Researcher: The target is a bacterial (S)-ureidoglycine aminohydrolase cupin domain-containing protein.

Target sequence: MATPTSSAHDTANIDLGAKAEKPNATIPGTADAAVTVWEDDRIDTGLWECTPGAFAATRVGYTEICTILSGTVTLEVEGAEPELFGPGDVMVTPSGWEGTWIVHEPLRKHYTIIKD

Starting nanobody: QWQLVESGGGLVQAGGSLRLSCTASGFDFSASTMGWYRQTAGNEREWVALITTDGYELYADSVKGRFTISRDNAKNTVYLQMNSLKPEDTAVYYCTAIAYPGPGSRPELYWGQGTPVTVSS

The two are predicted to dock like this:
């Protein structure tokens, strides 16, 4: 079977569709949208965006690697100082990670989920 | 050189109110998301509130309905009105800014020196 390239071009400008309120929002009205570039049994990679707001996140059974494309976010992890991320930054939230995302400006990222 | 200078902290009885102010200089205030963090004894700093450049307000769940953040771009000043104060609100309150030092630069989180607030029972 031929295995074609899966790709997204001009990632900052791709329309990700209508946002929906996140079920894990800690501030009502926090909403996100996403489109998948590639997904299989091991890997899910794509584009994601979120309104200003906040949500709690945990990584159960996977690690997530993100590159921030636009906007700003602070990650709050118990026992650590708050850490700000902005365009061009890479973050890794490994399996077992938990924390709170405080989205300051409309945030867009390229994410890659690697399932355990 | 940028500055964030907080004022308005002090001692107050439970149920009382305080208004914190933070005056900024040395960066483009109107283009910066402004906010407040606080640090209780023995704990990490925690987010309290933020206000975006468009005036959109966000609050931590623990202060929602009691605290109000506002900004006056003409005075380069952000405010935190704290009502119905509880002993649990006792902390050092830090003004913060998300600022871009130059065109295309990485954003930075600027911190004031903090203003102590004590809420007695």
């Amino acid at each position: 079977m031929a295995t074609p390239t899966s790709s997204a071009h001009d990632t900052a400008n791709i329309d990700l569709g209508a946002k929906a309120e996140k079920p894990n929002a800690t501030i009502p009205g926090t909403a996100d949208a996403a489109v998948t570039v590639w997904e299989d049994d091991r890997i899910d990679t794509g584009l994601w965006e979120c309104t200003p707001g906040a949500f709690a996140a945990t990584r159960v059974g996977y690690t997530e690697i993100c590159t921030i494309l636009s906007g700003t976010v602070t990650l709050e992890v118990e026992g650590a100082e708050p850490e700000l991320f902005g365009p061009g930054d890479v973050m890794v939230t490994p399996s077992g990670w938990e924390g709170t995302w405080i989205v300051h400006e409309p945030l867009r990222k390229h994410y890659t989920i690697i399932k355990d | 050189q940028w500055q964030l200078v907080e004022s308005g902290g002090g001692l107050v009885q439970a149920g009382g109110s305080l208004r914190l102010s933070c005056t900024a200089s040395g960066f483009d205030f109107s283009a910066s998301t402004m906010g407040w963090y606080r640090q209780t004894a023995g704990n990490e700093r925690e987010w309290v509130a933020l206000i975006t450049t468009d005036g959109y307000e966000l609050y931590a769940d623990s202060v929602k309905g009691r605290f109000t953040i506002s900004r006056d771009n003409a005075k380069n000043t952000v405010y935190l009105q704290m009502n119905s104060l509880k002993p649990e609100d006792t902390a050092v309150y830090y003004c913060t800014a998300i600022a871009y030092p130059g065109p295309g630069s990485r954003p930075e989180l600027y911190w004031g020196q903090g203003t102590p607030v004590t809420v007695s029972s």

Modeller: The structures and outcomes here are all computed predictions, untested by experiment.

Researcher: Numbering each chain sequentially, the first change to the nanobody is Y56M, in CDR2. What does the tyrosine touch?

Modeller: The starting design has no reliable placement, so its contacts are unknown. The change is a predicted gain and gives us the template, the running best on which each step builds. M56 rests against target P52, where a flexible, nonpolar chain may fit more easily than a bulky ring.

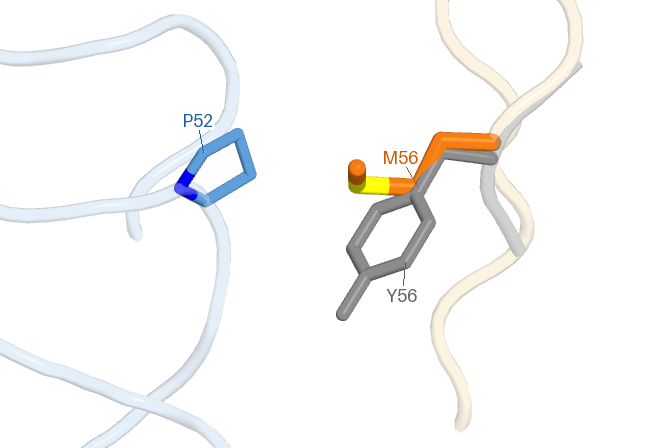
Y56M beside target P52, with the old side chain gray, the new one orange and target residues blue. Throughout, dashed lines are the polar contacts of just the one model drawn; the description keeps to bonds found in a majority of the models.

Researcher: Nearby, L58 lies against target I27 and P52. How does L58M fare?

Modeller: It scores above the template and is kept. M58 retains I27 and trades P52 for target G53. An unbranched side chain may settle closer to the backbone at that glycine.

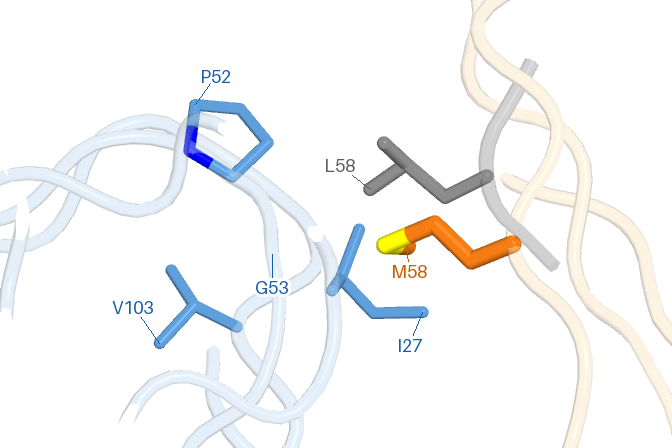
L58M with target I27, P52, G53 and V103.

Researcher: In CDR3, L109 packs against target L84, which E108 only grazes. What about E108Y/L109V?

Modeller: That is a large predicted loss, so the template stays. No dependable pose remains. Valine might fall short of L84, or tyrosine might crowd the loop, but their effects cannot be separated.

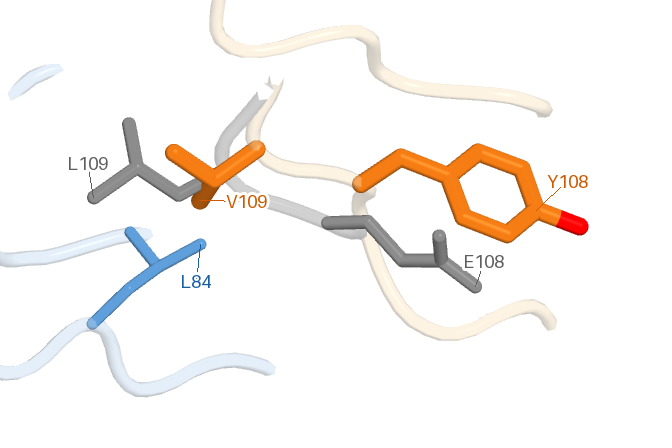
E108Y/L109V near target L84.

Researcher: T33, in CDR1, meets target H104, and M56 meets target P52. What does T33Q/M56H do?

Modeller: It is expected to reduce affinity sharply and is dropped. The nanobody's placement becomes uncertain. Either a longer residue at 33 or a polar ring at 56 could disturb the packing.

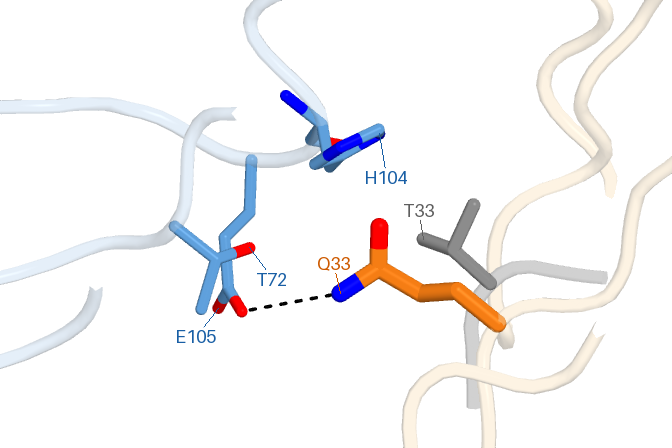
T33Q with target T72, H104 and E105.

Researcher: I98A shortens a CDR3 residue touching target L84 and H104. What follows?

Modeller: It is predicted to be harmless, scoring about level with the template, which keeps I98. Alanine still reaches L84 but not H104, and binder Y100 loses its hydrogen bond to target E105. The contacts don't explain why this costs so little.

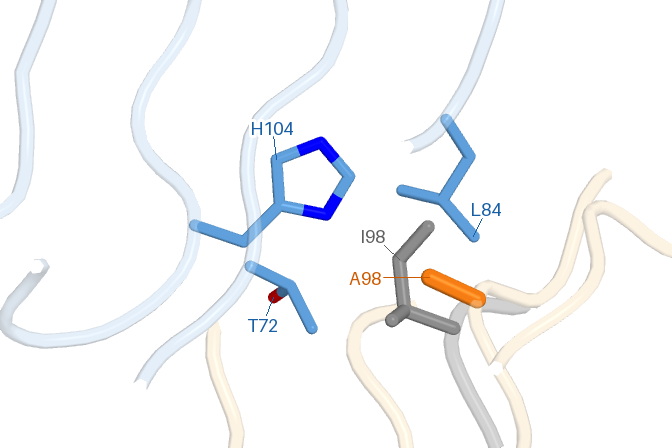
I98A with target T72, L84 and H104.

Researcher: And M56G, at the contact with target P52?

Modeller: It scores below the template, so methionine stays. Glycine makes no stable contact. Elsewhere, binder W47 picks up target I27, while binder W111 loses target P82. The missing side chain against P52 plausibly contributes to the drop.

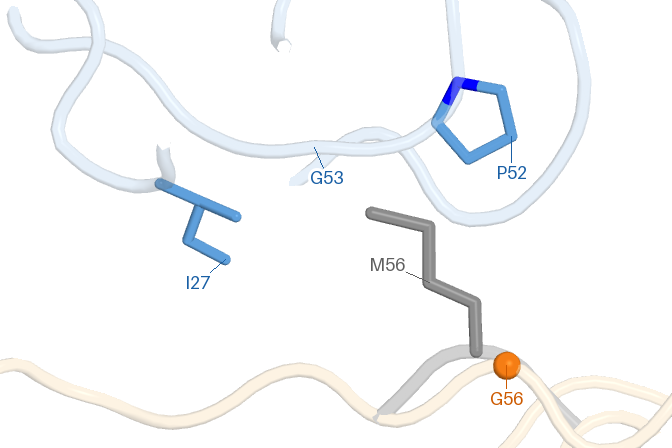
M56G with target I27, P52 and G53.

Researcher: L109R replaces the leucine against target L84 with a charged residue. How does that compare?

Modeller: It is expected to enhance affinity and joins the template. R109 hydrogen-bonds to target T74, and the binder's framework Y37 gains a hydrogen bond to target E76. Arginine's reach and polar tip probably let it use a partner that leucine cannot.

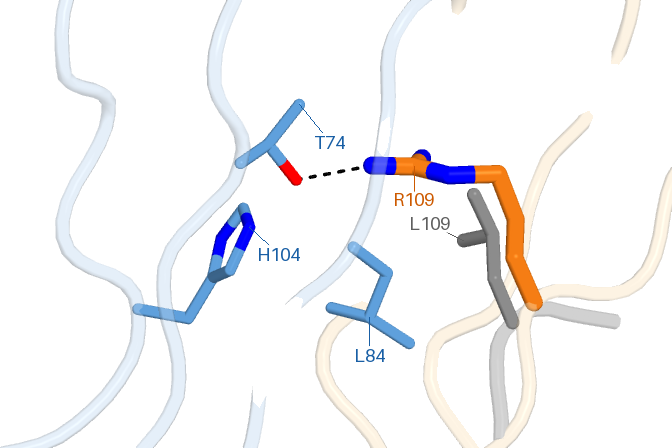
L109R with target T74, L84 and H104.

Researcher: Y59 skims target I27, while R106 hydrogen-bonds to the backbone of target P87 and forms a salt bridge with target D89. What comes of Y59L/R106L?

Modeller: The pair is predicted to be helpful, and both changes carry forward. L59 still skims I27, L106 only brushes P87, and binder W47 gains packing against target A54. Exposed polar bonds compete with water, so those of R106 may have been worth little. Neither change can take the credit alone.

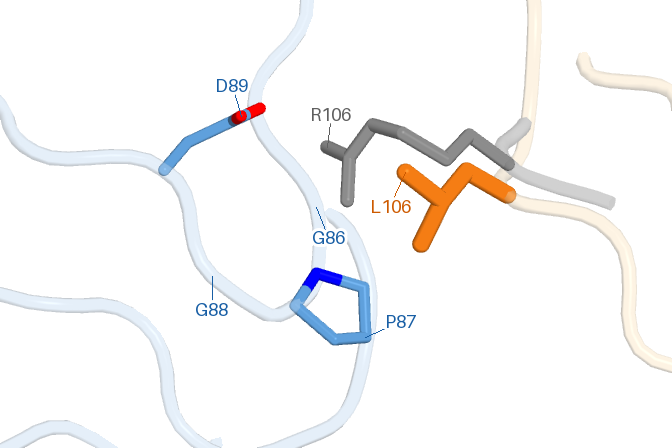
R106L with target G86, P87, G88 and D89.

Researcher: L59Y/R109F restores tyrosine at the light contact with target I27 and replaces the arginine bonded to target T74. What is the result?

Modeller: It scores far below the template and is set aside, with no trustworthy pose. Phenylalanine cannot make the T74 bond, and earlier templates held a pose with Y59, so suspicion leans toward R109F, though this step doesn't isolate it.

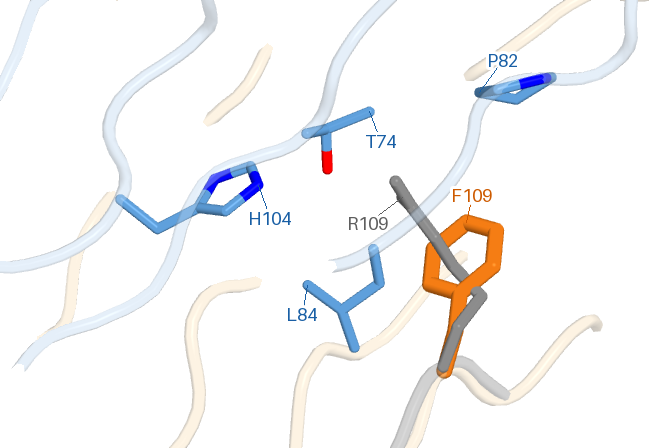
R109F laid onto the template's pose, with target T74, P82, L84 and H104.

Researcher: What if the methionine against target P52 becomes glutamate, M56E?

Modeller: A large predicted loss follows, and M56 is retained. The complex has no clear arrangement. A charge beside the nonpolar proline ring probably costs more than the gap left by glycine.

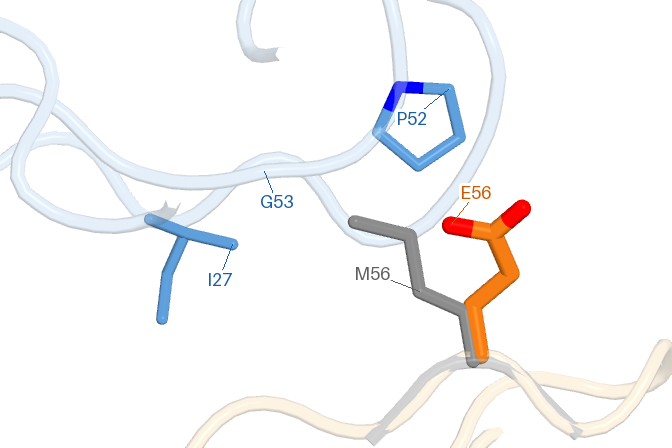
M56E overlaid on the template's pose, with target I27, P52 and G53.

Researcher: M58 now touches target I27, G53 and I102. How does M58S do?

Modeller: It is predicted to be very harmful, leaving the template as it is. The variant cannot be placed with confidence. Serine is likely too short and polar to span this nonpolar patch.

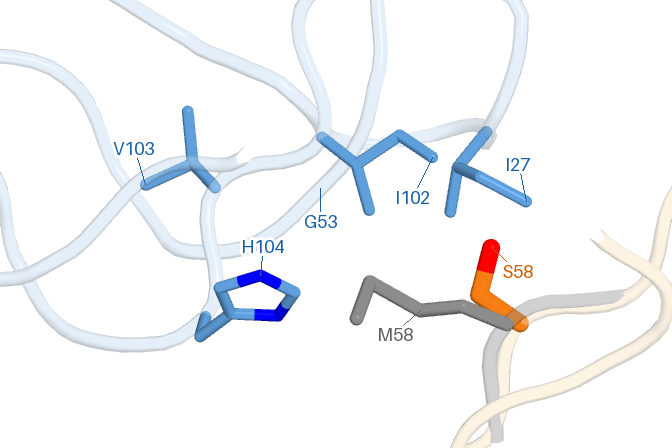
M58S on the template's pose, with target I27, G53 and I102.

Researcher: T33 rests on target H104, and T52 lightly touches target P52 and H104. What happens with T33A/T52A?

Modeller: Predicted affinity falls steeply, so both threonines stay. No reliable pose emerges. They may supply packing around H104 or support their own loops, in unknown shares.

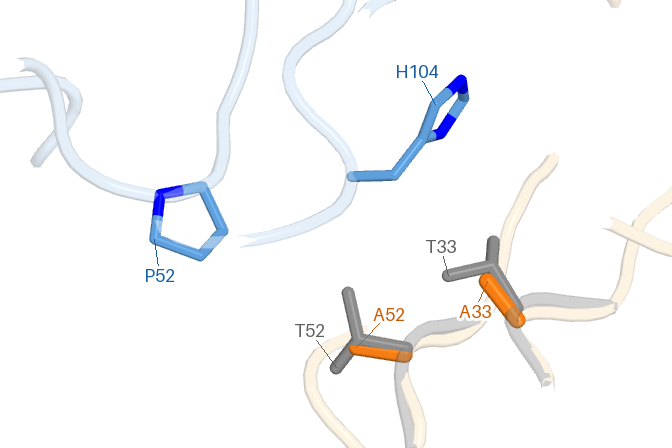
T33A/T52A superimposed on the template's pose, with target P52 and H104.

Researcher: L50 only grazes target I102 and H104, as L59 does target I27. What about L50K/L59F?

Modeller: This pair scores far below the template and is discarded. Its placement is unresolved, and such slight contacts don't explain the loss. A partly buried lysine or a crowding phenylalanine is possible.

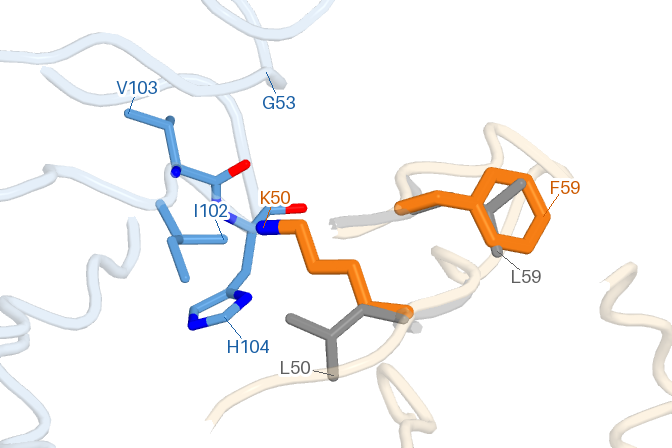
L50K/L59F on the template's pose, with target G53, I102, V103 and H104.

Researcher: I98 sits against target T72, L84 and H104, while Y100 both packs against and hydrogen-bonds to target E105. How does I98T/Y100N compare?

Modeller: It is expected to reduce affinity greatly and is not kept. There is no convincing pose. Alanine was tolerated at 98 in an earlier template, which hints that shortening Y100 matters more, though a polar threonine could also hurt.

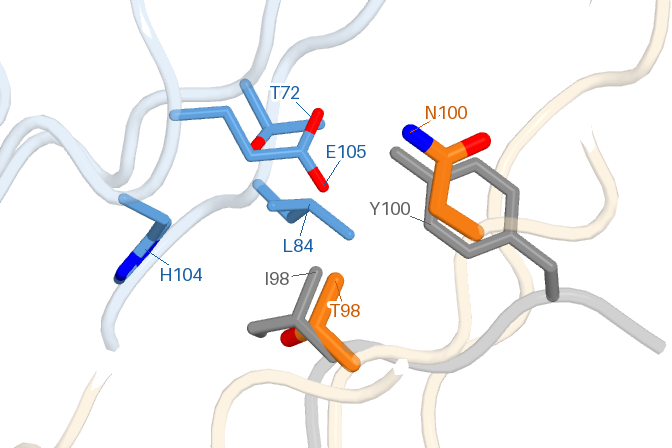
I98T/Y100N laid onto the template's pose, with target T72, L84, H104 and E105.

Researcher: T33V/Y100F keeps similar shapes at the contacts with target H104 and E105. What is predicted?

Modeller: A large loss, so the template stands. The binding arrangement becomes uncertain. Both changes remove a hydroxyl, and the one bonding Y100 to E105 is a reasonable suspect, but that of T33 may matter too.

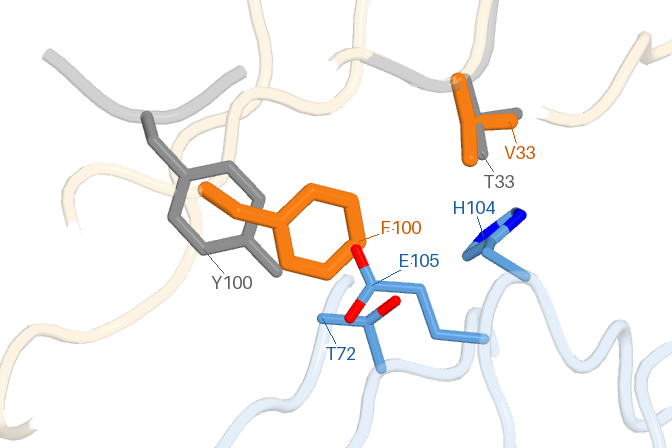
T33V/Y100F overlaid on the template's pose, with target T72, H104 and E105.

Researcher: I98F/E108Y puts rings where I98 meets target T72, L84 and H104, and where E108 brushes L84. How does it score?

Modeller: Far below the template, and neither change is adopted. No pose is dependable. Both pairs containing E108Y fare badly, but it never appears alone, and phenylalanine could overfill the space at 98.

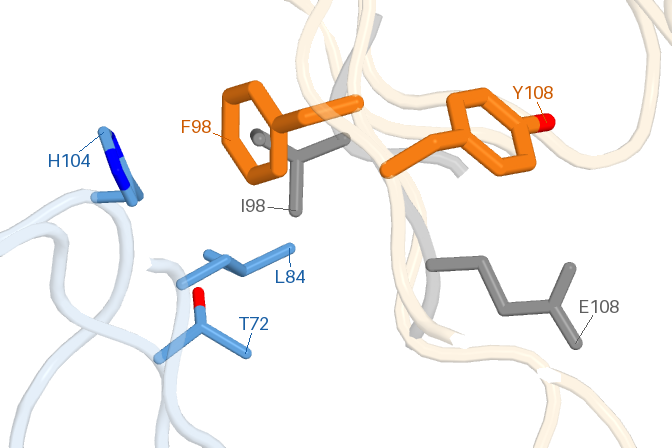
I98F/E108Y with target T72, L84 and H104.

Researcher: And T33I/M58L, where T33 touches target H104 and M58 spans target I27, G53 and I102?

Modeller: It is predicted to be strongly harmful, and the template is unchanged. The nanobody has no settled placement. Leucine at 58 scored below methionine earlier yet still held a pose, so the bulkier isoleucine at 33 may add to the loss.

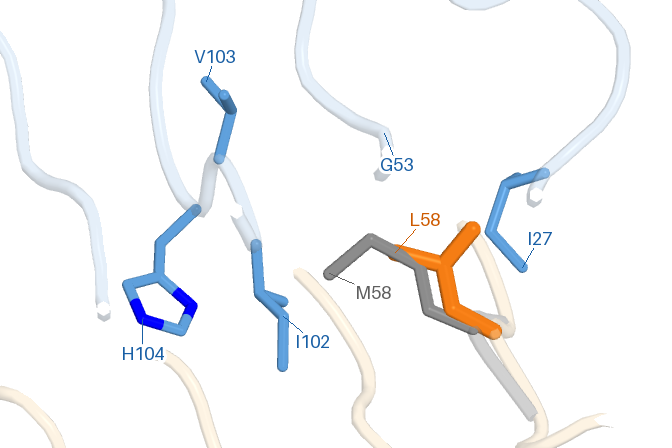
M58L on the template's pose, with target I27, G53 and I102.

Researcher: Which design ranks highest overall?

Modeller: The one carrying Y56M/L58M/Y59L/R106L/L109R. It scores far above the start and has a confidently predicted interface.

Its sequence: QWQLVESGGGLVQAGGSLRLSCTASGFDFSASTMGWYRQTAGNEREWVALITTDGMEMLADSVKGRFTISRDNAKNTVYLQMNSLKPEDTAVYYCTAIAYPGPGSLPERYWGQGTPVTVSS

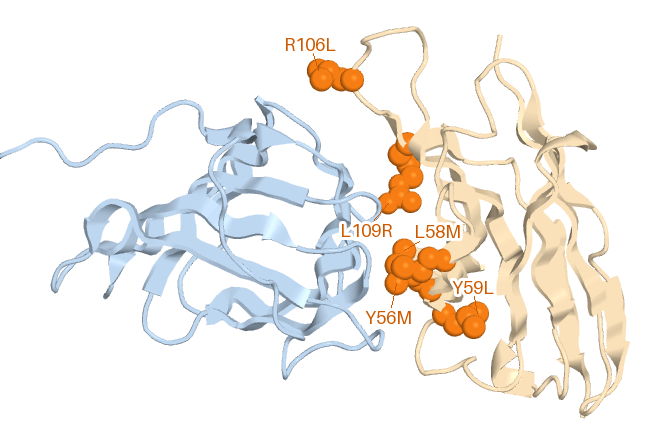
The whole final complex, with the target pale blue, the binder pale orange and side chains that differ from the start as orange spheres.

Researcher: What does this target want from a binder?

Modeller: The predictions favor flexible, nonpolar side chains in CDR2, with methionine at 56 against target P52 and at 58 across target I27, G53 and I102. In CDR3 they favor arginine at 109, bonding to target T74. Paired changes give less direct support to leucines at 59 and 106, threonine at 33 against target H104, and tyrosine at 100 bonding to target E105. Position 98 appears to accept isoleucine or alanine.

The modelled interface also uses framework residues that no step varies. Binder Y37, E44 and K64 hydrogen-bond to target E76, G79 and T26, respectively, and binder R45 forms a salt bridge with target E81. Binder W47 and W111 add packing.

The predictions disfavor tyrosine, glycine and glutamate at 56, and serine at 58. They also suggest caution in replacing binder T33, L50, T52, Y100 or E108, although those losses all come from paired changes.